Designing a minibinder against a DUF3168 protein

This site on a DUF3168 domain-containing protein from Brevundimonas poses a mixed chemical problem. Its strands expose aliphatic and aromatic side chains among charged ones, while its loops offer carboxylates and backbone groups. A binder has to cover the greasy surface without burying polar groups unpartnered.

Target sequence: MIDEAFDATQEQLLRDSRALADAMGGRVQLYGLSAPNDAPFPHIIHGESQILPDGDDCREAYEIYSTLYVWTRDDEQGPAVTKAQAKRIGGLVRSLLDIALPIPGFRTVEHRVESARYMPDADGLSALGVIEHRYWVEASA

Starting binder: SNKLDYKKKGESKEEALKRQAKELERLEKIAKKKGNKANLRIVKFAKKLLENAPDEDEKAYMVQMLIKFLAANQ

Modelled complex:
């Protein structure tokens, strides 16, 4: 099914990236809704994809929106460090996923970064990056 | 201490969660009126965080941070 295959493909690409692991202190901390309450920073929350039918009588096709949330926190160095770290990690997420995704059973017709937005918390110790990608996919023959 | 903060002064945890739910409904209405589909996706995710982990302080903080983000990016 496209839903599970899409999510698994994105997650594997992120988890397999040495550059992303290095930017995150040695390993890719990637979670969904089941993230532990004390998840270490930095970490990425894999938001749910929005999958919209885009096919016709002749083919199965989908338009997909994907959102990932980058969370950084540094109690000692503050917002310049945490926002910069969020942008660095978010930039890697953008580039890693802005490709023709190798989704089993589907080919990617088009892909793009929809947005990348960043905001520090008012206390200056945390930052959030919100990264959106958009895909058009069709069932493979 | 310098723990993640999502409650207002004098608020219980339950009061904070109810306030967050109300604020997400308000932000959803604004995003729908403006046709802001990106913010609608964020609202939907924040609602799921709130529903699935009401006793977890980190998730309540995440929801609070998402509320601030949504308000700043209307």

The 74-residue binder met the site mainly through its second and third helices. All structures were computed and binding effects judged by a model's interface score, with nothing measured. Each mutant was built on the best design so far, the incumbent, and compared with it. Mutations always refer to the binder.

F69H was inferior by the score. The phenylalanine, on helix 3, had packed against target R117, M119, L128 and V130. The mutant could not be placed reliably, but a smaller, more polar imidazole plausibly suited this largely nonpolar patch less well.

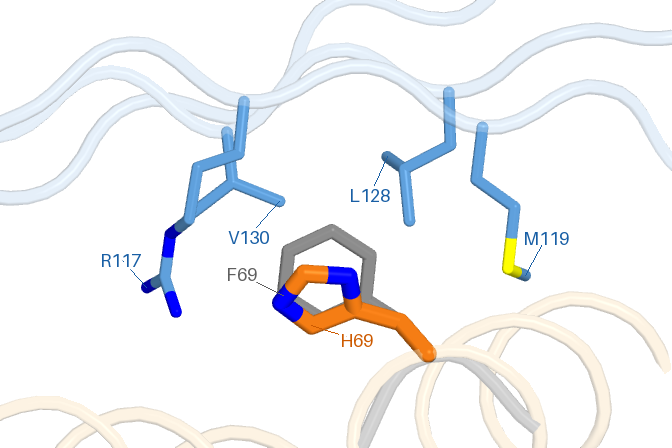
F69H overlaid on the earlier pose near target R117, M119, L128 and V130, with the old side chain gray, the new one orange and target residues blue. Each close-up shows one of several predicted models, with close polar atoms joined by dashes; only those that persist from model to model count as bonds in the text.

K59L+M65Y, both on helix 3, also scored as inferior. Binder K59 had hydrogen-bonded to the backbone of target L33 and A35, which a leucine side chain cannot do, and binder M65 had lain against target W71, M119 and D121. No dependable pose emerged, and the two effects could not be separated.

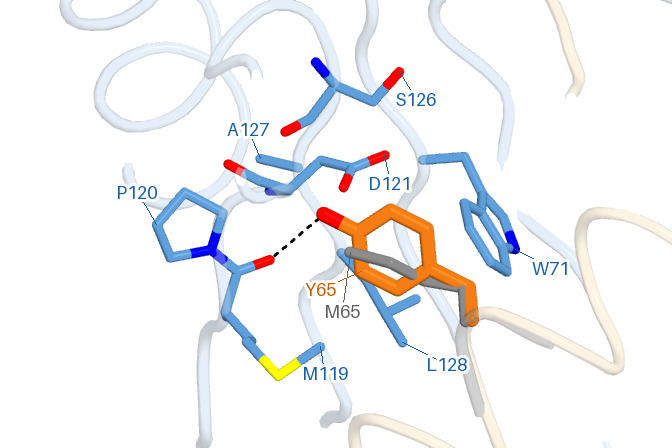
M65Y with target W71, M119, D121 and their neighbors.

With L49W, the score was far inferior. This helix 2 leucine had rested on target L33. The indole may have been too bulky there, although the mutant's placement was too uncertain to tell.

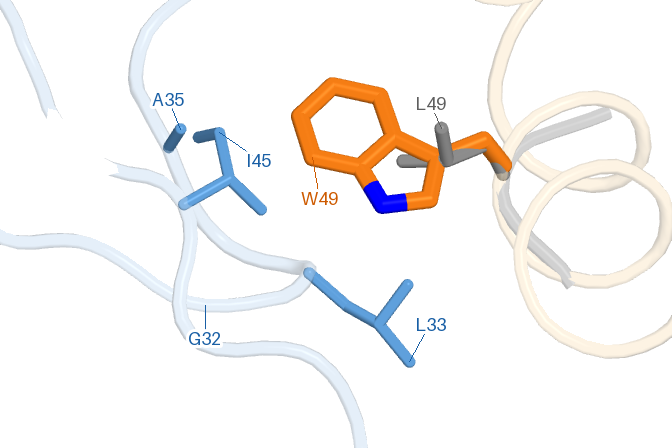
L49W overlaid on the earlier pose near target G32, L33, A35 and I45.

E56S proved superior and became the incumbent. In the loop before helix 3, the glutamate had only grazed target A35 and N37, whereas serine hydrogen-bonded to that asparagine. Binder E58 also gained a hydrogen bond to target H43. A short hydroxyl side chain apparently fitted the target loop better than a long acid.

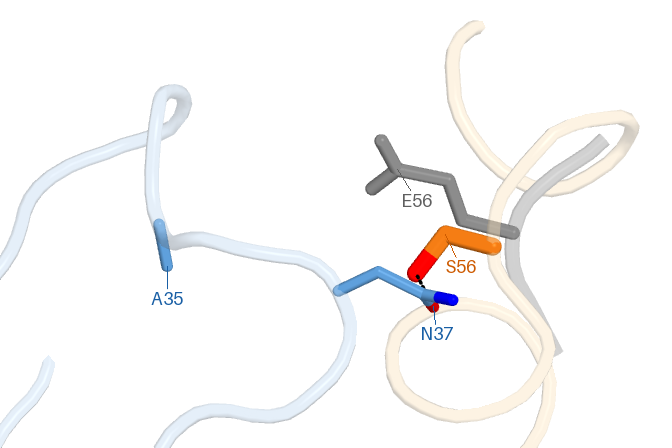
E56S beside target A35 and N37.

K59Y came out inferior. The lysine had bonded to the backbone of target L33; tyrosine bonded to that of target G32 and A35 and packed against L33 and A35. The added contacts did not explain the decline, though losing a flexible, charged donor might.

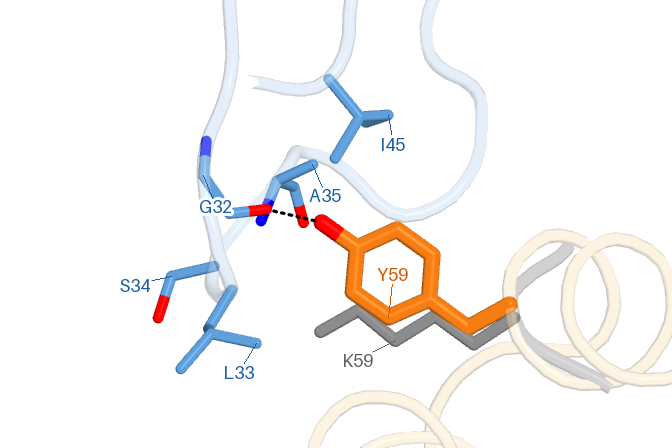
K59Y with target residues 32 to 35 and I45.

D55Q left the score essentially unchanged and was not kept. The loop aspartate had scarcely reached target N37, and the glutamine hydrogen-bonded to it through its own backbone, an interaction that needs no particular side chain.

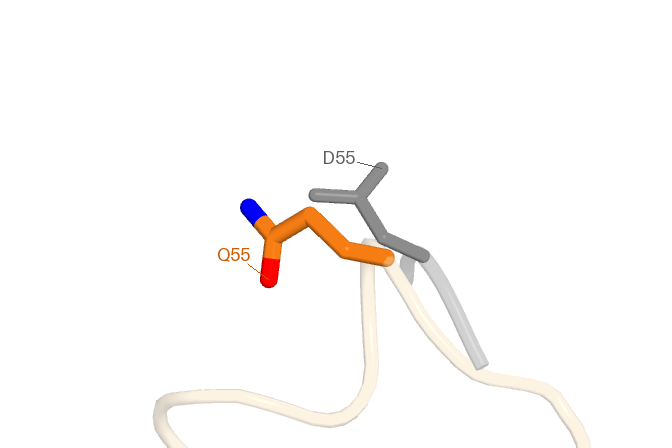
D55Q, with no target residue close enough to be drawn.

F69I was inferior by a wide margin. Isoleucine kept the contacts with target R117, M119 and L128 but lost V130. Elsewhere, binder N39 bonded to target R117 and binder L66 reached target L128, while binder E58 lost its bond to the target A39 backbone. Hydrophobicity alone seemed a poor substitute for the broad phenyl ring.

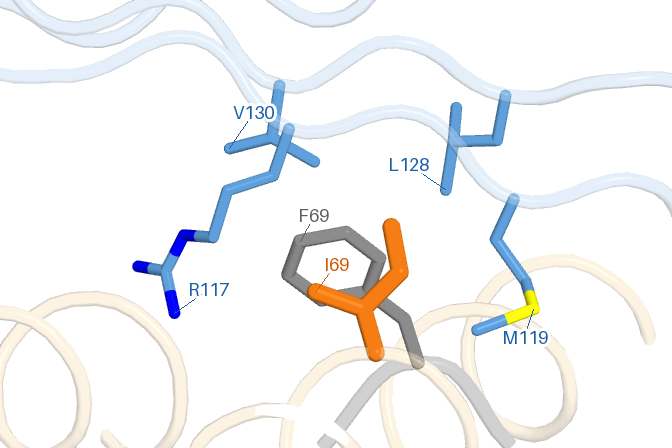
F69I against target R117, M119, L128 and V130.

The score rated L49I+M62F far inferior. Binder L49 had touched target L33, and M62, on helix 3, had packed against target I45 and W71. Branching at one position or a rigid ring at the other could have spoiled the fit, but the model found no trustworthy arrangement.

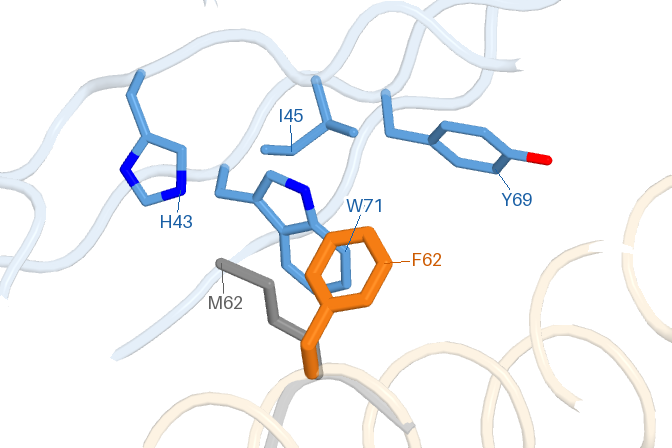
M62F overlaid on the earlier pose near target H43, I45, Y69 and W71.

E58D+M65P was likewise much inferior. On helix 3, E58 had contacted target N37 and bonded to target H43 and the A39 backbone, while M65 had packed on target W71 and D121. Aspartate has less reach and proline disrupts helices, so either could have contributed; the binding mode was unresolved.

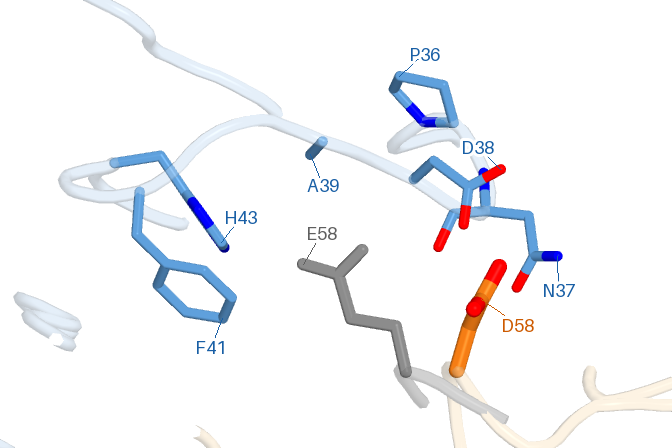
E58D overlaid on the earlier pose near target residues 36 to 39, F41 and H43.

K48R gave an inferior score. Like the helix 2 lysine, arginine touched target L33 and formed a salt bridge with target E48, but it no longer packed against that glutamate. Binder E58 also lost its bond to target H43. Keeping the charge was apparently not enough.

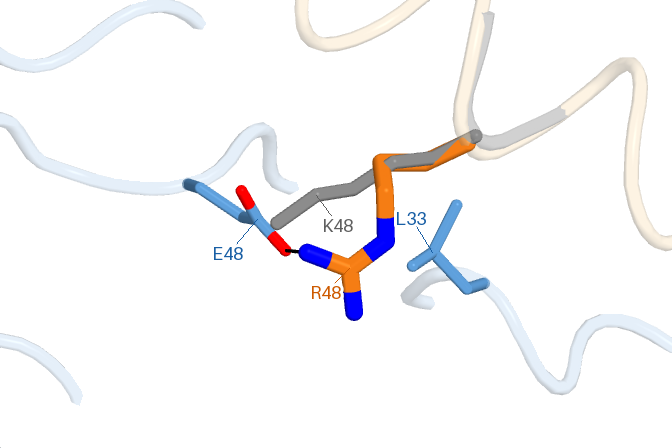
K48R beside target L33 and E48.

L4F+I42T was superior by the score, and both mutations were carried forward. In the N-terminal loop, phenylalanine packed on target F41 and R73 as leucine had, now offering a ring to an aromatic and a cationic neighbor. On helix 2, isoleucine had only brushed target Y69, R117 and V130, whereas threonine hydrogen-bonded to the tyrosine. Binder E58 traded its bonds to target A39 and H43 for packing on target F41, and binder L49 left target L33. Neither mutation was tested alone, so the credit belonged to the pair.

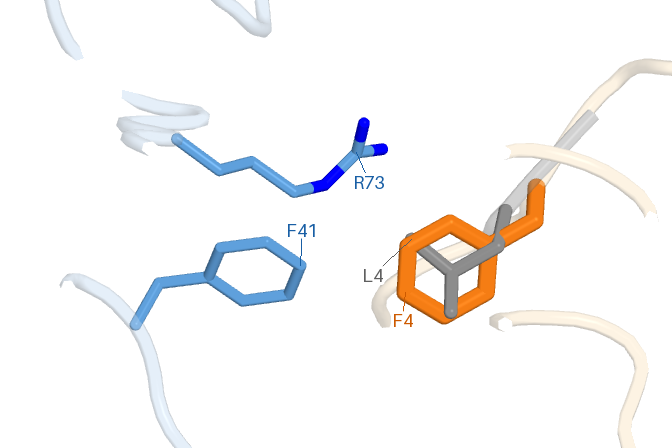
L4F against target F41 and R73.

For K59H the score was greatly inferior. Both lysine and histidine bonded to the backbone of target A35, so the contacts offered no explanation. As with leucine and tyrosine, the ammonium group was gone, which may have mattered beside backbone carbonyls.

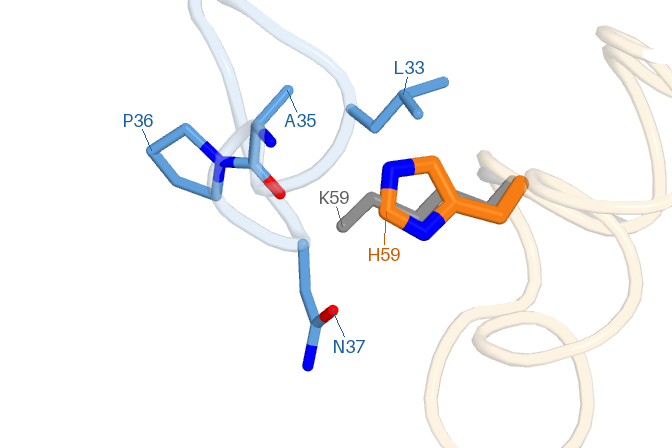
K59H near target L33, A35, P36 and N37.

S56N turned out inferior. Serine had packed on target N37 and bonded to its backbone; asparagine still packed and bonded there, but the backbone partner was no longer evident. Binder D55 lost its own bond to that residue, although binder L49 and K59 regained contact with target L33. Taken with the original glutamate, this suggested that the loop preferred a small side chain.

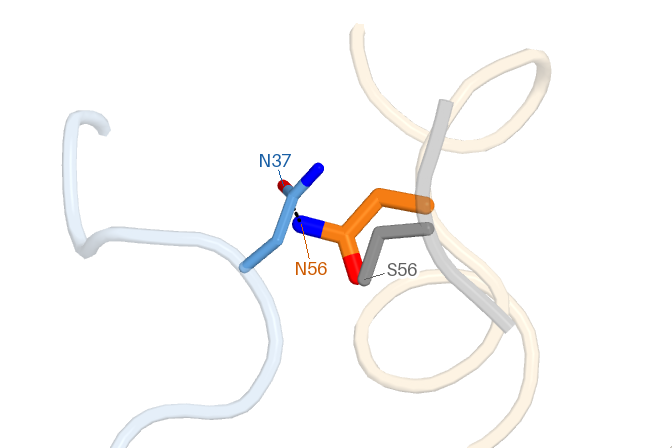
S56N beside target N37.

A38V was far inferior by the score. The helix 2 alanine had been only marginally in contact with target R117 and E132, and valine with E132 alone. Farther off, binder M65 lost target A127 and binder L66 lost target W71. A beta-branched residue, less comfortable in a helix, may have shifted how the binder sat.

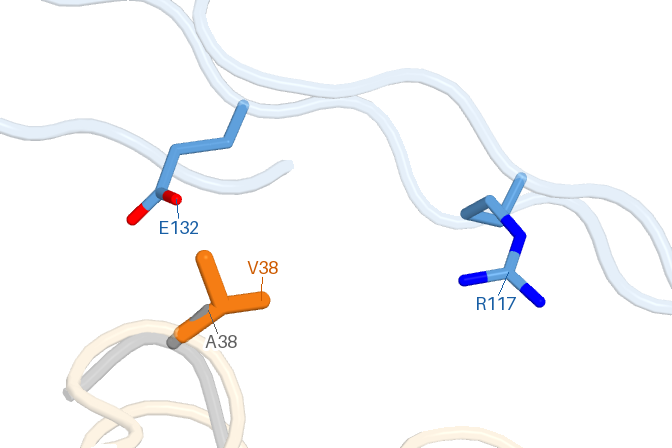
A38V near target R117 and E132.

Y61D, too, scored as greatly inferior. The helix 3 tyrosine had both packed against and hydrogen-bonded to target D121 and S126, while aspartate merely skimmed target W71 and R73. Despite a few new contacts elsewhere, binder F4 and E58 left target F41, and binder L66 left target W71. Replacing a long aromatic donor with a short acid probably made a poor match for an acidic loop.

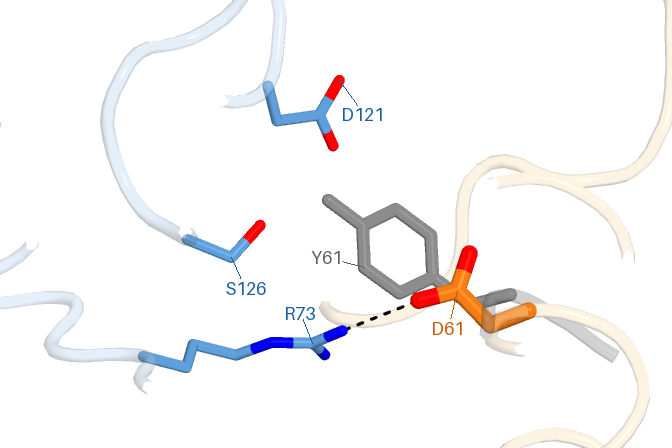
Y61D with target R73, D121 and S126.

F69V fell far below the incumbent by the score. Of the phenylalanine's four target partners, valine retained only M119. Neighboring contacts were reshuffled, with binder M65 and L66 losing target A127 and W71, respectively. As with isoleucine, the side chain seemed too small to span the patch.

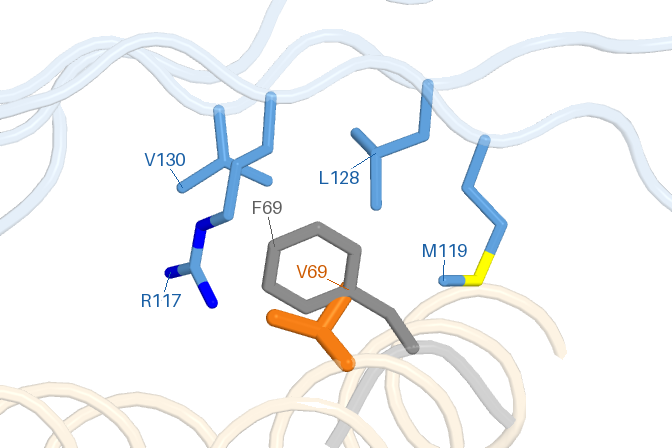
F69V against target R117, M119, L128 and V130.

K3E earned a superior score and was kept. This N-terminal loop position bonded through its backbone to target R73 both before and after, and binder M65 gained packing on target S126 and L128. An acid might suit the arginine's surroundings, but it also sat close to the like charge of target D75, so the local contacts did not clearly explain the gain.

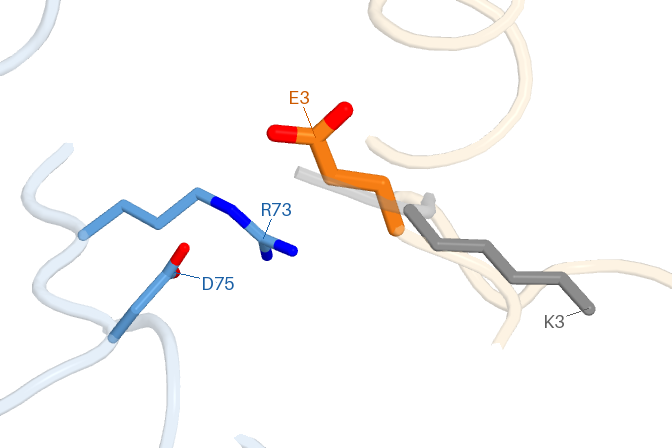
K3E beside target R73 and D75.

That mutant was the best overall, combining K3E, L4F, I42T and E56S. It was far superior to the start by the score, and its interface was predicted with confidence.

Final binder: SNEFDYKKKGESKEEALKRQAKELERLEKIAKKKGNKANLRTVKFAKKLLENAPDSDEKAYMVQMLIKFLAANQ

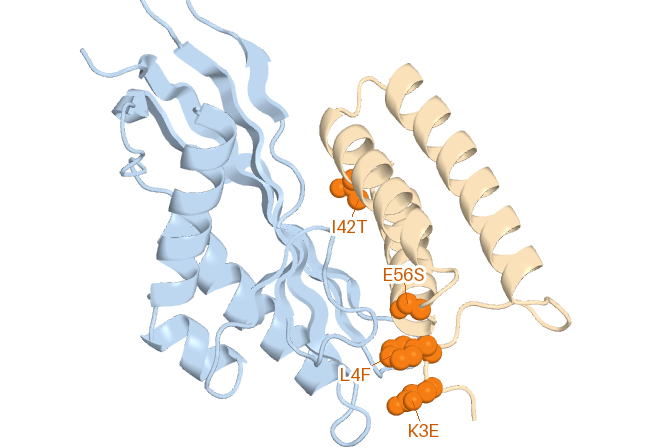
The final complex, with the target pale blue, the binder pale orange and side chains that differ from the start as orange spheres.

For this target, the predictions favored a nonpolar center with closely fitted polar edges. Helix 3 needed phenylalanine at 69 over target R117, M119, L128 and V130, and favored keeping Y61 against target D121 and S126. Binder M62, M65 and L66 covered target W71, though the methionines were changed only in double mutants. Helix 2 supplied R41 to target Q50 and E132, and F45 to target L33, I45 and Y69; neither was varied.

At the edges, the predictions preferred serine at binder position 56 for target N37, lysine at 59 for the neighboring target backbone, and lysine over arginine at 48. They also favored binder F4 and T42 as a pair, and glutamate at 3. They argued against smaller or more polar residues at 69, an acid at 61, rings at 59, tryptophan at 49 and valine at 38, and showed that an extra contact did not by itself mean better predicted binding.